Designing a minibinder against ribosome hibernation promoting factor

The target is the ribosome hibernation promoting factor of Verrucomicrobiae, or possibly one domain of it. Proteins of this family help bacteria hold ribosomes in an inactive state. The site is a largely helical surface bordered by loops, where tyrosines and aliphatic side chains form a hydrophobic patch with arginines and aspartates around it.

The target sequence is: MQIHISPRNIRLTAAIHGYIATRISNLEEHTHEIIGAHVALGHAESRGMRHRFLVKVHLALPGPDIHAETRDYDLYAAIDAVTEKLSTELRRRKGRSLSRNRRGARKLKKEHGSGR

The starting binder, 75 residues long, is: SELQRVARPAERELERMIREAKDPIDKQLLQRMLEAFKKAVKQGDEAKMKDIIKPIAAMQGVSFKDFLKYLERLA

In silico complex, binder last:
Amino acid sequence: MQIHISPRNIRLTAAIHGYIATRISNLEEHTHEIIGAHVALGHAESRGMRHRFLVKVHLALPGPDIHAETRDYDLYAAIDAVTEKLSTELRRRKGRSLSRNRRGARKLKKEHGSGR
Amino acid sequence: SELQRVARPAERELERMIREAKDPIDKQLLQRMLEAFKKAVKQGDEAKMKDIIKPIAAMQGVSFKDFLKYLERLA
């Protein structure tokens, strides 16, 4: 899977890059069909003296793409939350795909039989 | 469990990384990771412990397996 991170008004350090890239790469535990991921990382609107981080992720897939975003004062929490949203959607899609494939595989086995 | 054996060395490594970080955002990220790791250790949540150790290994430029071996030597 190709991963591209686009920082805006935030320095993309090795620590931030390593954490985001690892959490996004873990999504491959759900499927090998992810073509790529684009991560937009920055600050949400300022309120008072605190800034929230904004993390947006776009997953490219053979089917419909998946988008998720989170905001949090804690960058760790924002990345965790966005990857959990993506994991949930990937699990939902895999469940549908597996059910469809199981019906197809059973039909194919009946048609070909055991010729050996 | 193997992850529990390396819990203390992993915490020390995070503490070192926090002390050495020059960027305030990096310090904040690493501090939250340490807090989450300590909580996972207390709860026996080895899946969460692994979720935190993996990015630490990546930041060090080593595989998860090799990083675990390193931590085991420190245990």

In the starting complex, the binder's second helix lies against target Ala15, Ile16, Tyr19 and Tyr76, while its third helix also covers Tyr19 and forms salt bridges with target Arg23 and Asp80. All structures and outcomes here are computed predictions; no binding has been measured. Each variant is made from, and compared with, the best design so far, called the parent sequence.

The first variant changes leucine 29 to tryptophan and arginine 32 to tyrosine, both in the binder's second helix. Leu29 nestles among target Ala15, Ile16, Tyr19 and Tyr76, and Arg32 lies against Tyr76 and pairs with Asp74. If these edits are made, the binder is predicted to bind far worse. No reliable bound arrangement emerges. The bulky indole may not fit, and tyrosine cannot keep the salt bridge, but the effects cannot be separated here.

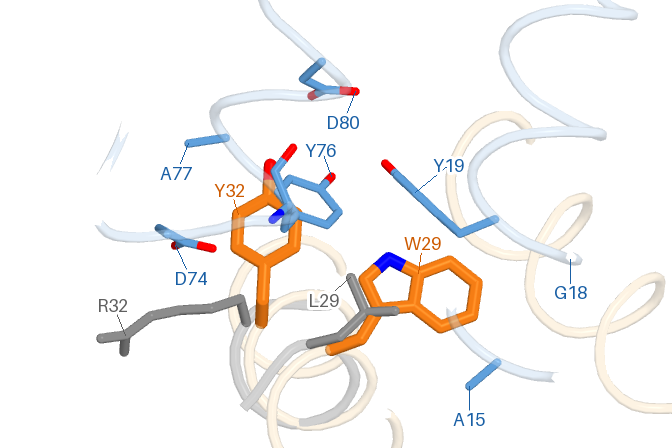
Leucine 29 to tryptophan and arginine 32 to tyrosine, overlaid on the parent's pose near target Tyr19, Asp74 and Tyr76, with old side chains gray, new ones orange and target residues blue. The close-ups each come from a single predicted structure, whose polar contacts are dashed; the text counts only contacts that most of the models share.

The next edit, isoleucine 25 to valine, trims a second-helix residue that touches target Phe53. Per the model, it probably enhances recognition of the target. Valine keeps the Phe53 contact, while binder Asp23 stops resting on target Thr13. These contacts do not explain the gain. The variant becomes the parent sequence.

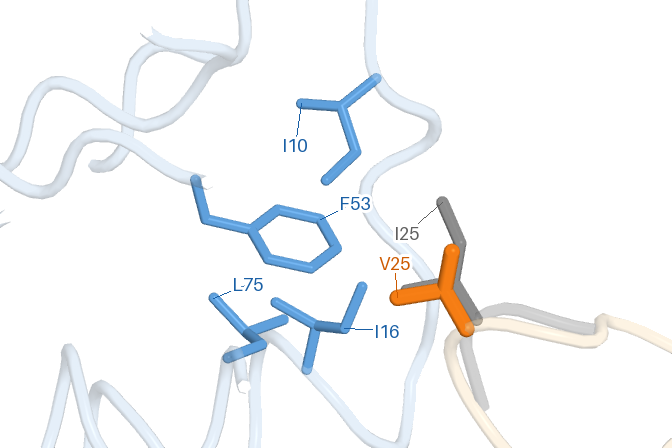
Isoleucine 25 to valine, with target Ile10, Ile16, Phe53 and Leu75.

Lysine 48 to tyrosine alters the third helix, where the lysine sits near target Arg23, hydrogen bonds to Tyr76 and forms a salt bridge with Asp80. Here the prediction is that binding is sharply down. The model cannot place the binder with confidence, which suggests that the charge pair with Asp80 helps to position this helix.

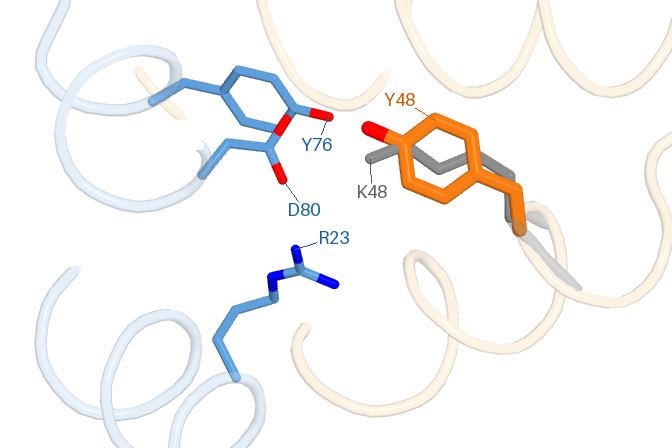
Lysine 48 to tyrosine, overlaid on the parent's pose beside target Arg23, Tyr76 and Asp80.

Methionine 33 to lysine replaces a second-helix side chain that lies against target Tyr19 and Tyr76. Relative to the parent sequence, the edit is expected to be highly detrimental to binding. The complex has no dependable geometry. Lysine resembles methionine in length and flexibility, so the likely problem is the cost of burying a charge.

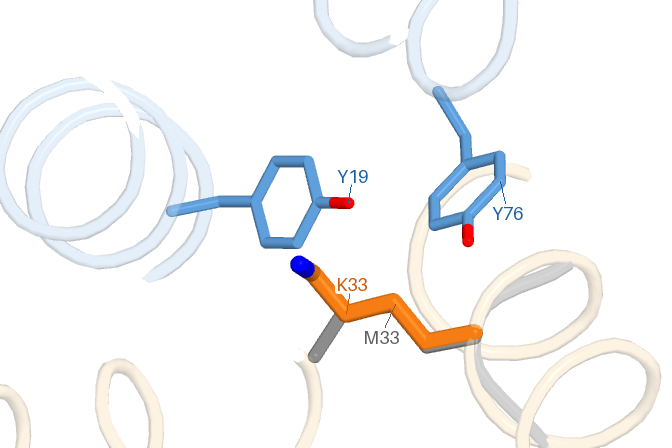
Methionine 33 to lysine, overlaid on the parent's pose beside target Tyr19 and Tyr76.

Aspartate 23 to lysine reverses a charge in the binder loop preceding the second helix. In the parent sequence, this aspartate forms a salt bridge with target Arg11. With this edit, the binder is predicted to bind much more weakly. Lys23 touches Arg11, bringing like charges together, and repulsion is a plausible cause. Elsewhere, binder Val25 gains contact with target Ile16, but binder Asp51 loses its bridge to target Arg23.

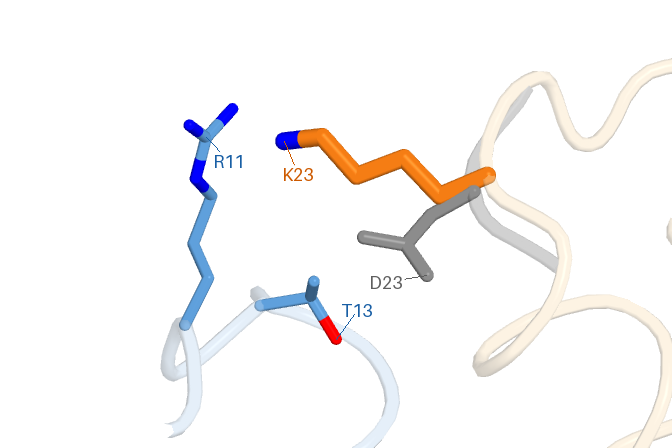
Aspartate 23 to lysine, with target Arg11 and Thr13.

Aspartate 51 to serine and alanine 58 to tyrosine come together in the third helix. Asp51 pairs with target Arg23 and hydrogen bonds to Asn26, whereas Ala58 only grazes target Gly18 and Thr22. According to the model, the pair probably impairs recognition. Tyr58 spreads over target His17, Gly18 and Ala21, but Ser51 scarcely reaches Tyr19 and Arg23. The added packing may fail to repay the lost polar bonds.

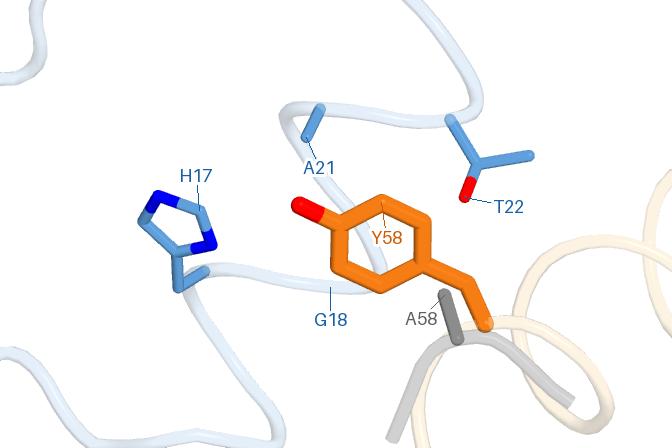
Alanine 58 to tyrosine, with target His17, Gly18, Ala21 and Thr22.

Another variant combines alanine 36 to aspartate, in the second helix, with methionine 59 to isoleucine, in the third. Ala36 touches target Tyr76, and Met59 touches target Ala15 and Tyr19. The computed call is that binding is up. Asp36 keeps the Tyr76 contact and adds a hydrogen bond to it, despite lying near target Asp80, while Ile59 retains only Ala15. The hydrogen bond may outweigh the repulsion, though this comparison alone cannot assign credit. Both edits enter the parent sequence.

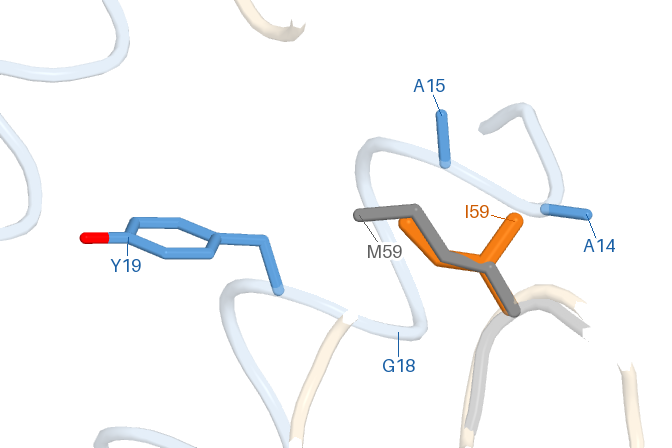
Methionine 59 to isoleucine, with target Ala14, Ala15, Gly18 and Tyr19.

Arginine 32 to tyrosine is now made alone, replacing the side chain that lies along target Asp74 and Tyr76 and pairs with the aspartate. The edit is predicted to be strongly detrimental to binding. Tyr32 still touches both residues but has no salt bridge, so packing alone appears insufficient here.

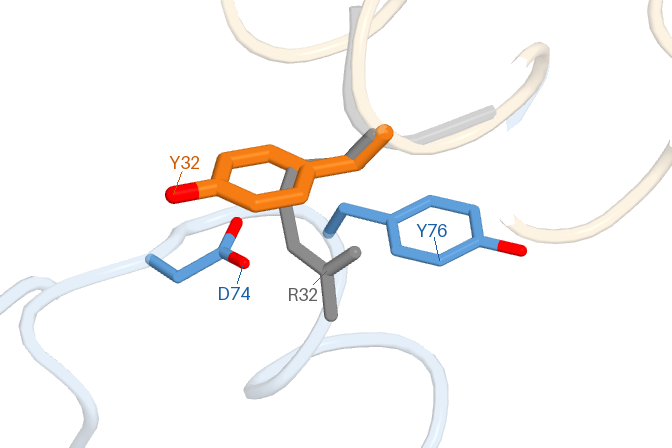
Arginine 32 to tyrosine, with target Asp74 and Tyr76.

Leucine 29 to valine shortens the side chain seated among target Ala15, Ile16, Tyr19 and Tyr76. If it is made, the binder is expected to bind far worse. Val29 loses those partners and touches target Leu75 instead, while binder Asp23 and Val25 pick up target Thr13 and Ile16, respectively. Valine probably cannot reach far enough into the patch, and its beta branching is also less suited to a helix.

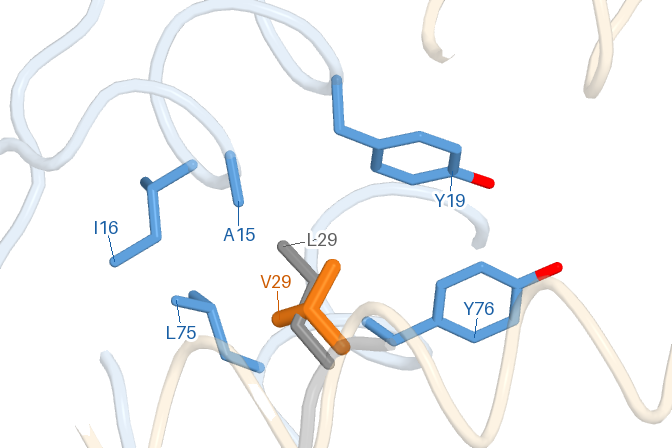
Leucine 29 to valine, with target Ala15, Ile16, Tyr19, Leu75 and Tyr76.

Isoleucine 59 to tryptophan enlarges the third-helix residue resting on target Ala15. Per the model, this probably impairs recognition severely. The binder no longer has a convincing position on the target. The small side chains on this stretch of target helix leave the backbone close to the surface, perhaps offering no room for a rigid indole.

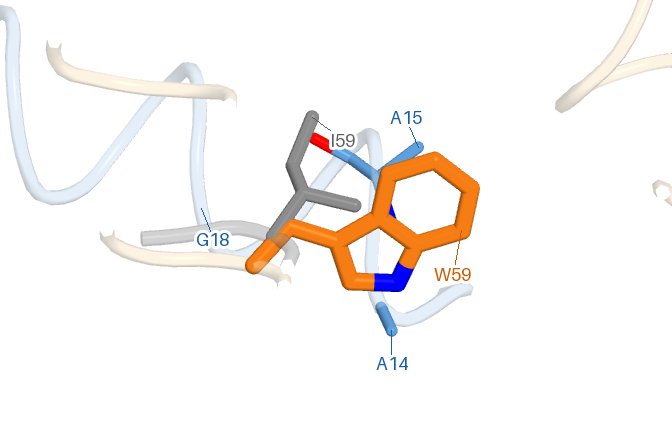
Isoleucine 59 to tryptophan, with target Ala14, Ala15 and Gly18.

Aspartate 36 to alanine is next paired with aspartate 51 to serine. Asp36 hydrogen bonds to target Tyr76 near Asp80, and Asp51 engages target Arg23 and Asn26. The prediction for this pair is that binding is down. Ala36 touches Tyr76 without the hydrogen bond, and Ser51 makes no lasting contact. Either loss could contribute, although both variants carrying Ser51 fall behind their parents.

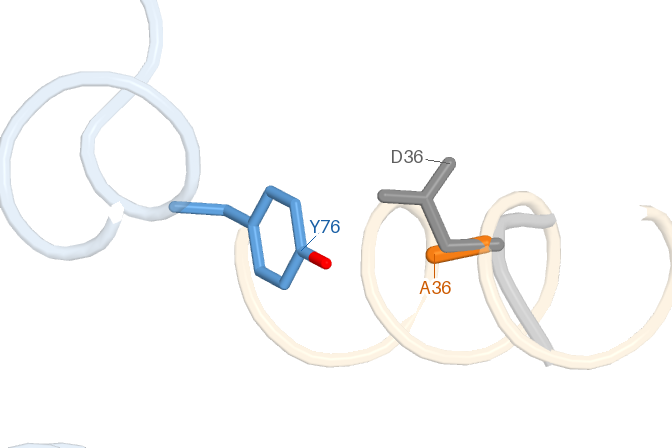
Aspartate 36 to alanine, with target Tyr76.

Isoleucine 59 to methionine restores the original residue opposite target Ala15. Relative to the parent sequence, the edit is predicted to be roughly neutral for binding. Methionine touches Ala15 and regains Tyr19, to no evident advantage. Since this variant retains Asp36, the earlier joint gain probably comes mainly from that aspartate. The parent sequence keeps Ile59.

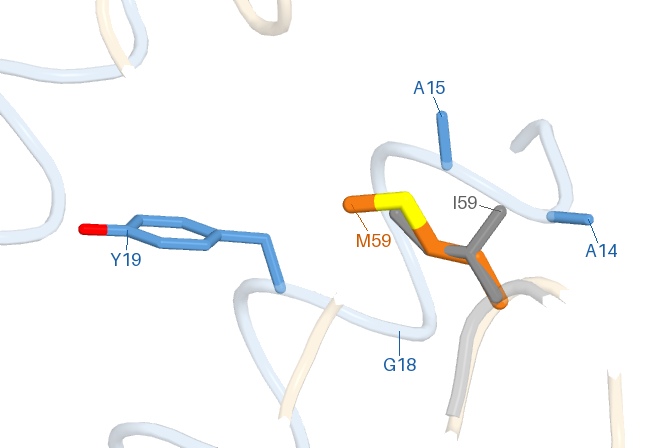
Isoleucine 59 to methionine, with target Ala14, Ala15, Gly18 and Tyr19.

Glutamine 28 to histidine and aspartate 36 to phenylalanine both alter the second helix. Gln28 hydrogen bonds to the backbone of target Tyr73, and Asp36 to target Tyr76. With both edits, the binder is expected to bind less well. His28 instead touches and hydrogen bonds to target Asp74, Phe36 meets Tyr76 without a hydrogen bond, and binder Lys48 loses its bridge to target Asp80. Disruption of this polar network may be responsible, but neither edit is isolated.

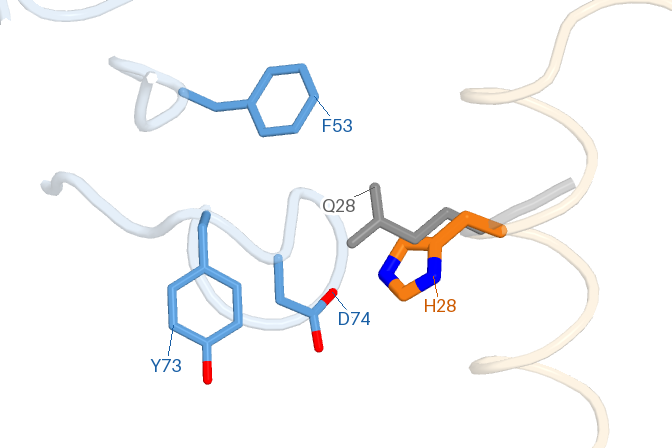
Glutamine 28 to histidine, with target Phe53, Tyr73 and Asp74.

Arginine 32 to histidine puts a small ring where the arginine contacts target Tyr76 and pairs with Asp74. The model indicates that this probably impairs recognition. His32 touches both residues, with a hydrogen bond to Asp74 replacing the salt bridge. Histidine is shorter and mostly uncharged at neutral pH, so it is presumably only a partial substitute.

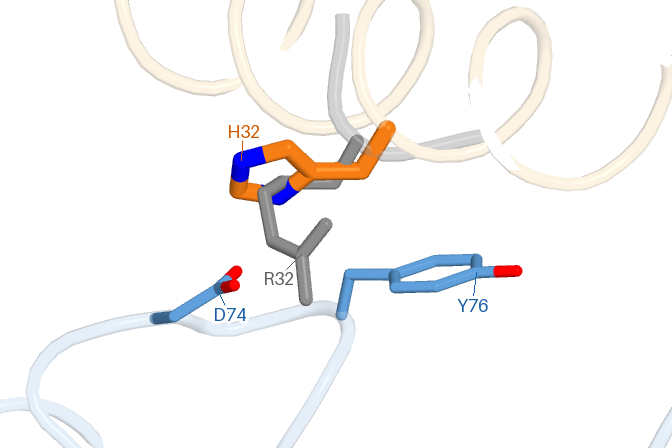
Arginine 32 to histidine, with target Asp74 and Tyr76.

Aspartate 51 to phenylalanine exchanges the third helix's partner for target Arg23 and Asn26 for an aromatic residue. Here the computed call is that binding is steeply down. The ring lies against Arg23 but forms neither polar bond, and the bridge from binder Lys48 to target Asp80 also disappears. This edge of the site seems to need complementary charge more than hydrophobic surface.

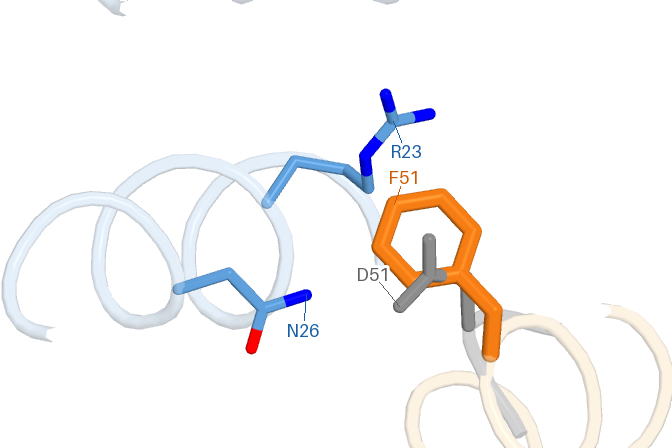
Aspartate 51 to phenylalanine, with target Arg23 and Asn26.

Isoleucine 52 to arginine accompanies isoleucine 59 to valine in the third helix. Ile52 only brushes target Tyr76, and Ile59 rests on target Ala15. The combination is predicted to be very detrimental to binding. Arg52 touches and hydrogen bonds to Tyr76 and pairs with target Asp80, but it approaches target Arg23, and binder Lys48 loses its own Asp80 bridge. Val59 shifts to target Ala14, and binder Asp26 loses contact with Ala15. The new interactions apparently displace existing ones, though either edit could be at fault.

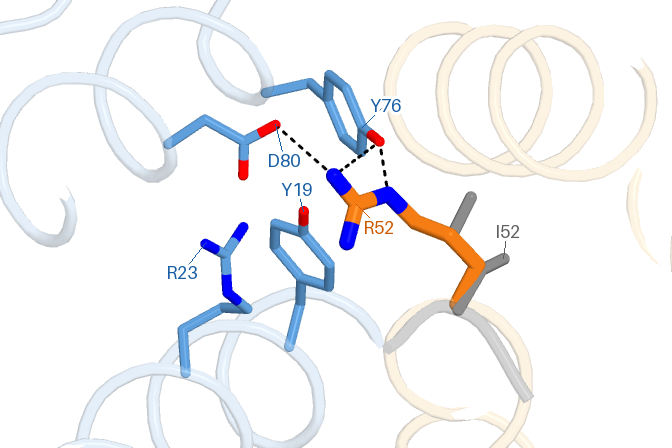
Isoleucine 52 to arginine, with target Tyr19, Arg23, Tyr76 and Asp80.

Lysine 48 to tyrosine is then combined with isoleucine 59 to leucine. Lys48 pairs with target Asp80 close to Arg23, and Ile59 contacts target Ala15. If both edits are made, the binder is predicted to bind much worse. No trustworthy complex results. Tyr48 alone has the same effect in an earlier parent, making it the likelier cause and leaving the effect of Leu59 unknown.

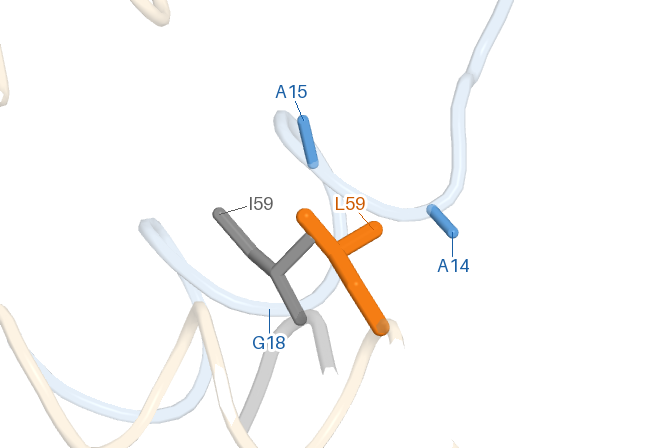
Isoleucine 59 to leucine, with target Ala14, Ala15 and Gly18.

Arginine 32 to lysine swaps one basic residue for another at the contact with target Asp74 and Tyr76. Per the model, this probably impairs recognition greatly. Lys32 keeps both contacts and the salt bridge to Asp74, so the contacts do not account for the drop. Arginine's flat guanidinium group may offer a packing and hydrogen bonding geometry that lysine, histidine and tyrosine all lack.

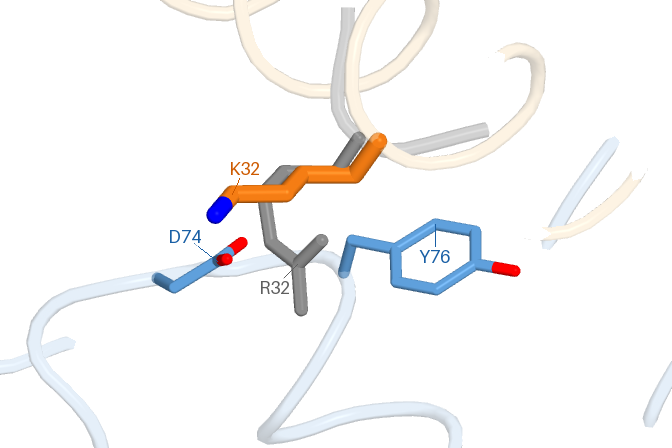
Arginine 32 to lysine, with target Asp74 and Tyr76.

The best design overall carries isoleucine 25 to valine, alanine 36 to aspartate and methionine 59 to isoleucine. It is predicted to bind far better than the starting binder, and its interface is modelled with confidence.

Its sequence is: SELQRVARPAERELERMIREAKDPVDKQLLQRMLEDFKKAVKQGDEAKMKDIIKPIAAIQGVSFKDFLKYLERLA

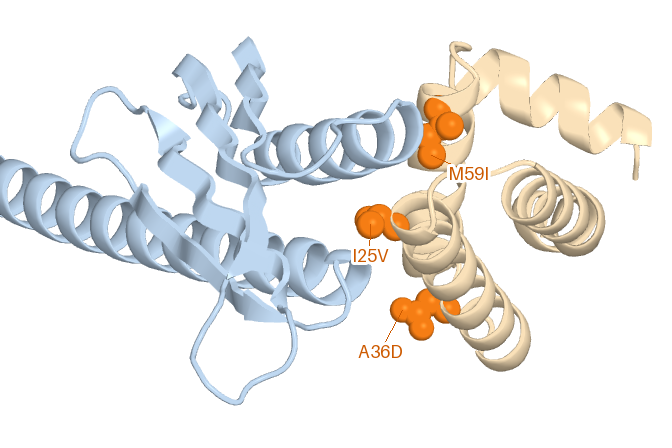
The whole final complex, with the target pale blue, the binder pale orange and side chains that differ from the start as orange spheres.

For this target, the predictions favor a closely fitted hydrophobic center. Binder Leu29 and Met33 cover the patch around target Tyr19 and Tyr76, valine is preferred to isoleucine at binder position 25 against target Phe53, and either isoleucine or methionine serves at position 59 against target Ala15. Binder Asp26, Gln28 and Pro55 also contact the target, at Thr13 and Ala15, the Tyr73 backbone, and Tyr19 and Thr22, respectively, although none is tested alone.

Around that center, the predictions favor matched polar partners: arginine specifically at binder position 32 for target Asp74, lysine at 48 for Asp80, aspartate at 51 for Arg23 and Asn26, and aspartate at 36 for a hydrogen bond to Tyr76. They disfavor shortening Leu29, placing tryptophan at 59, putting lysine at 33 or at 23 beside target Arg11, and trading an established salt bridge for aromatic packing.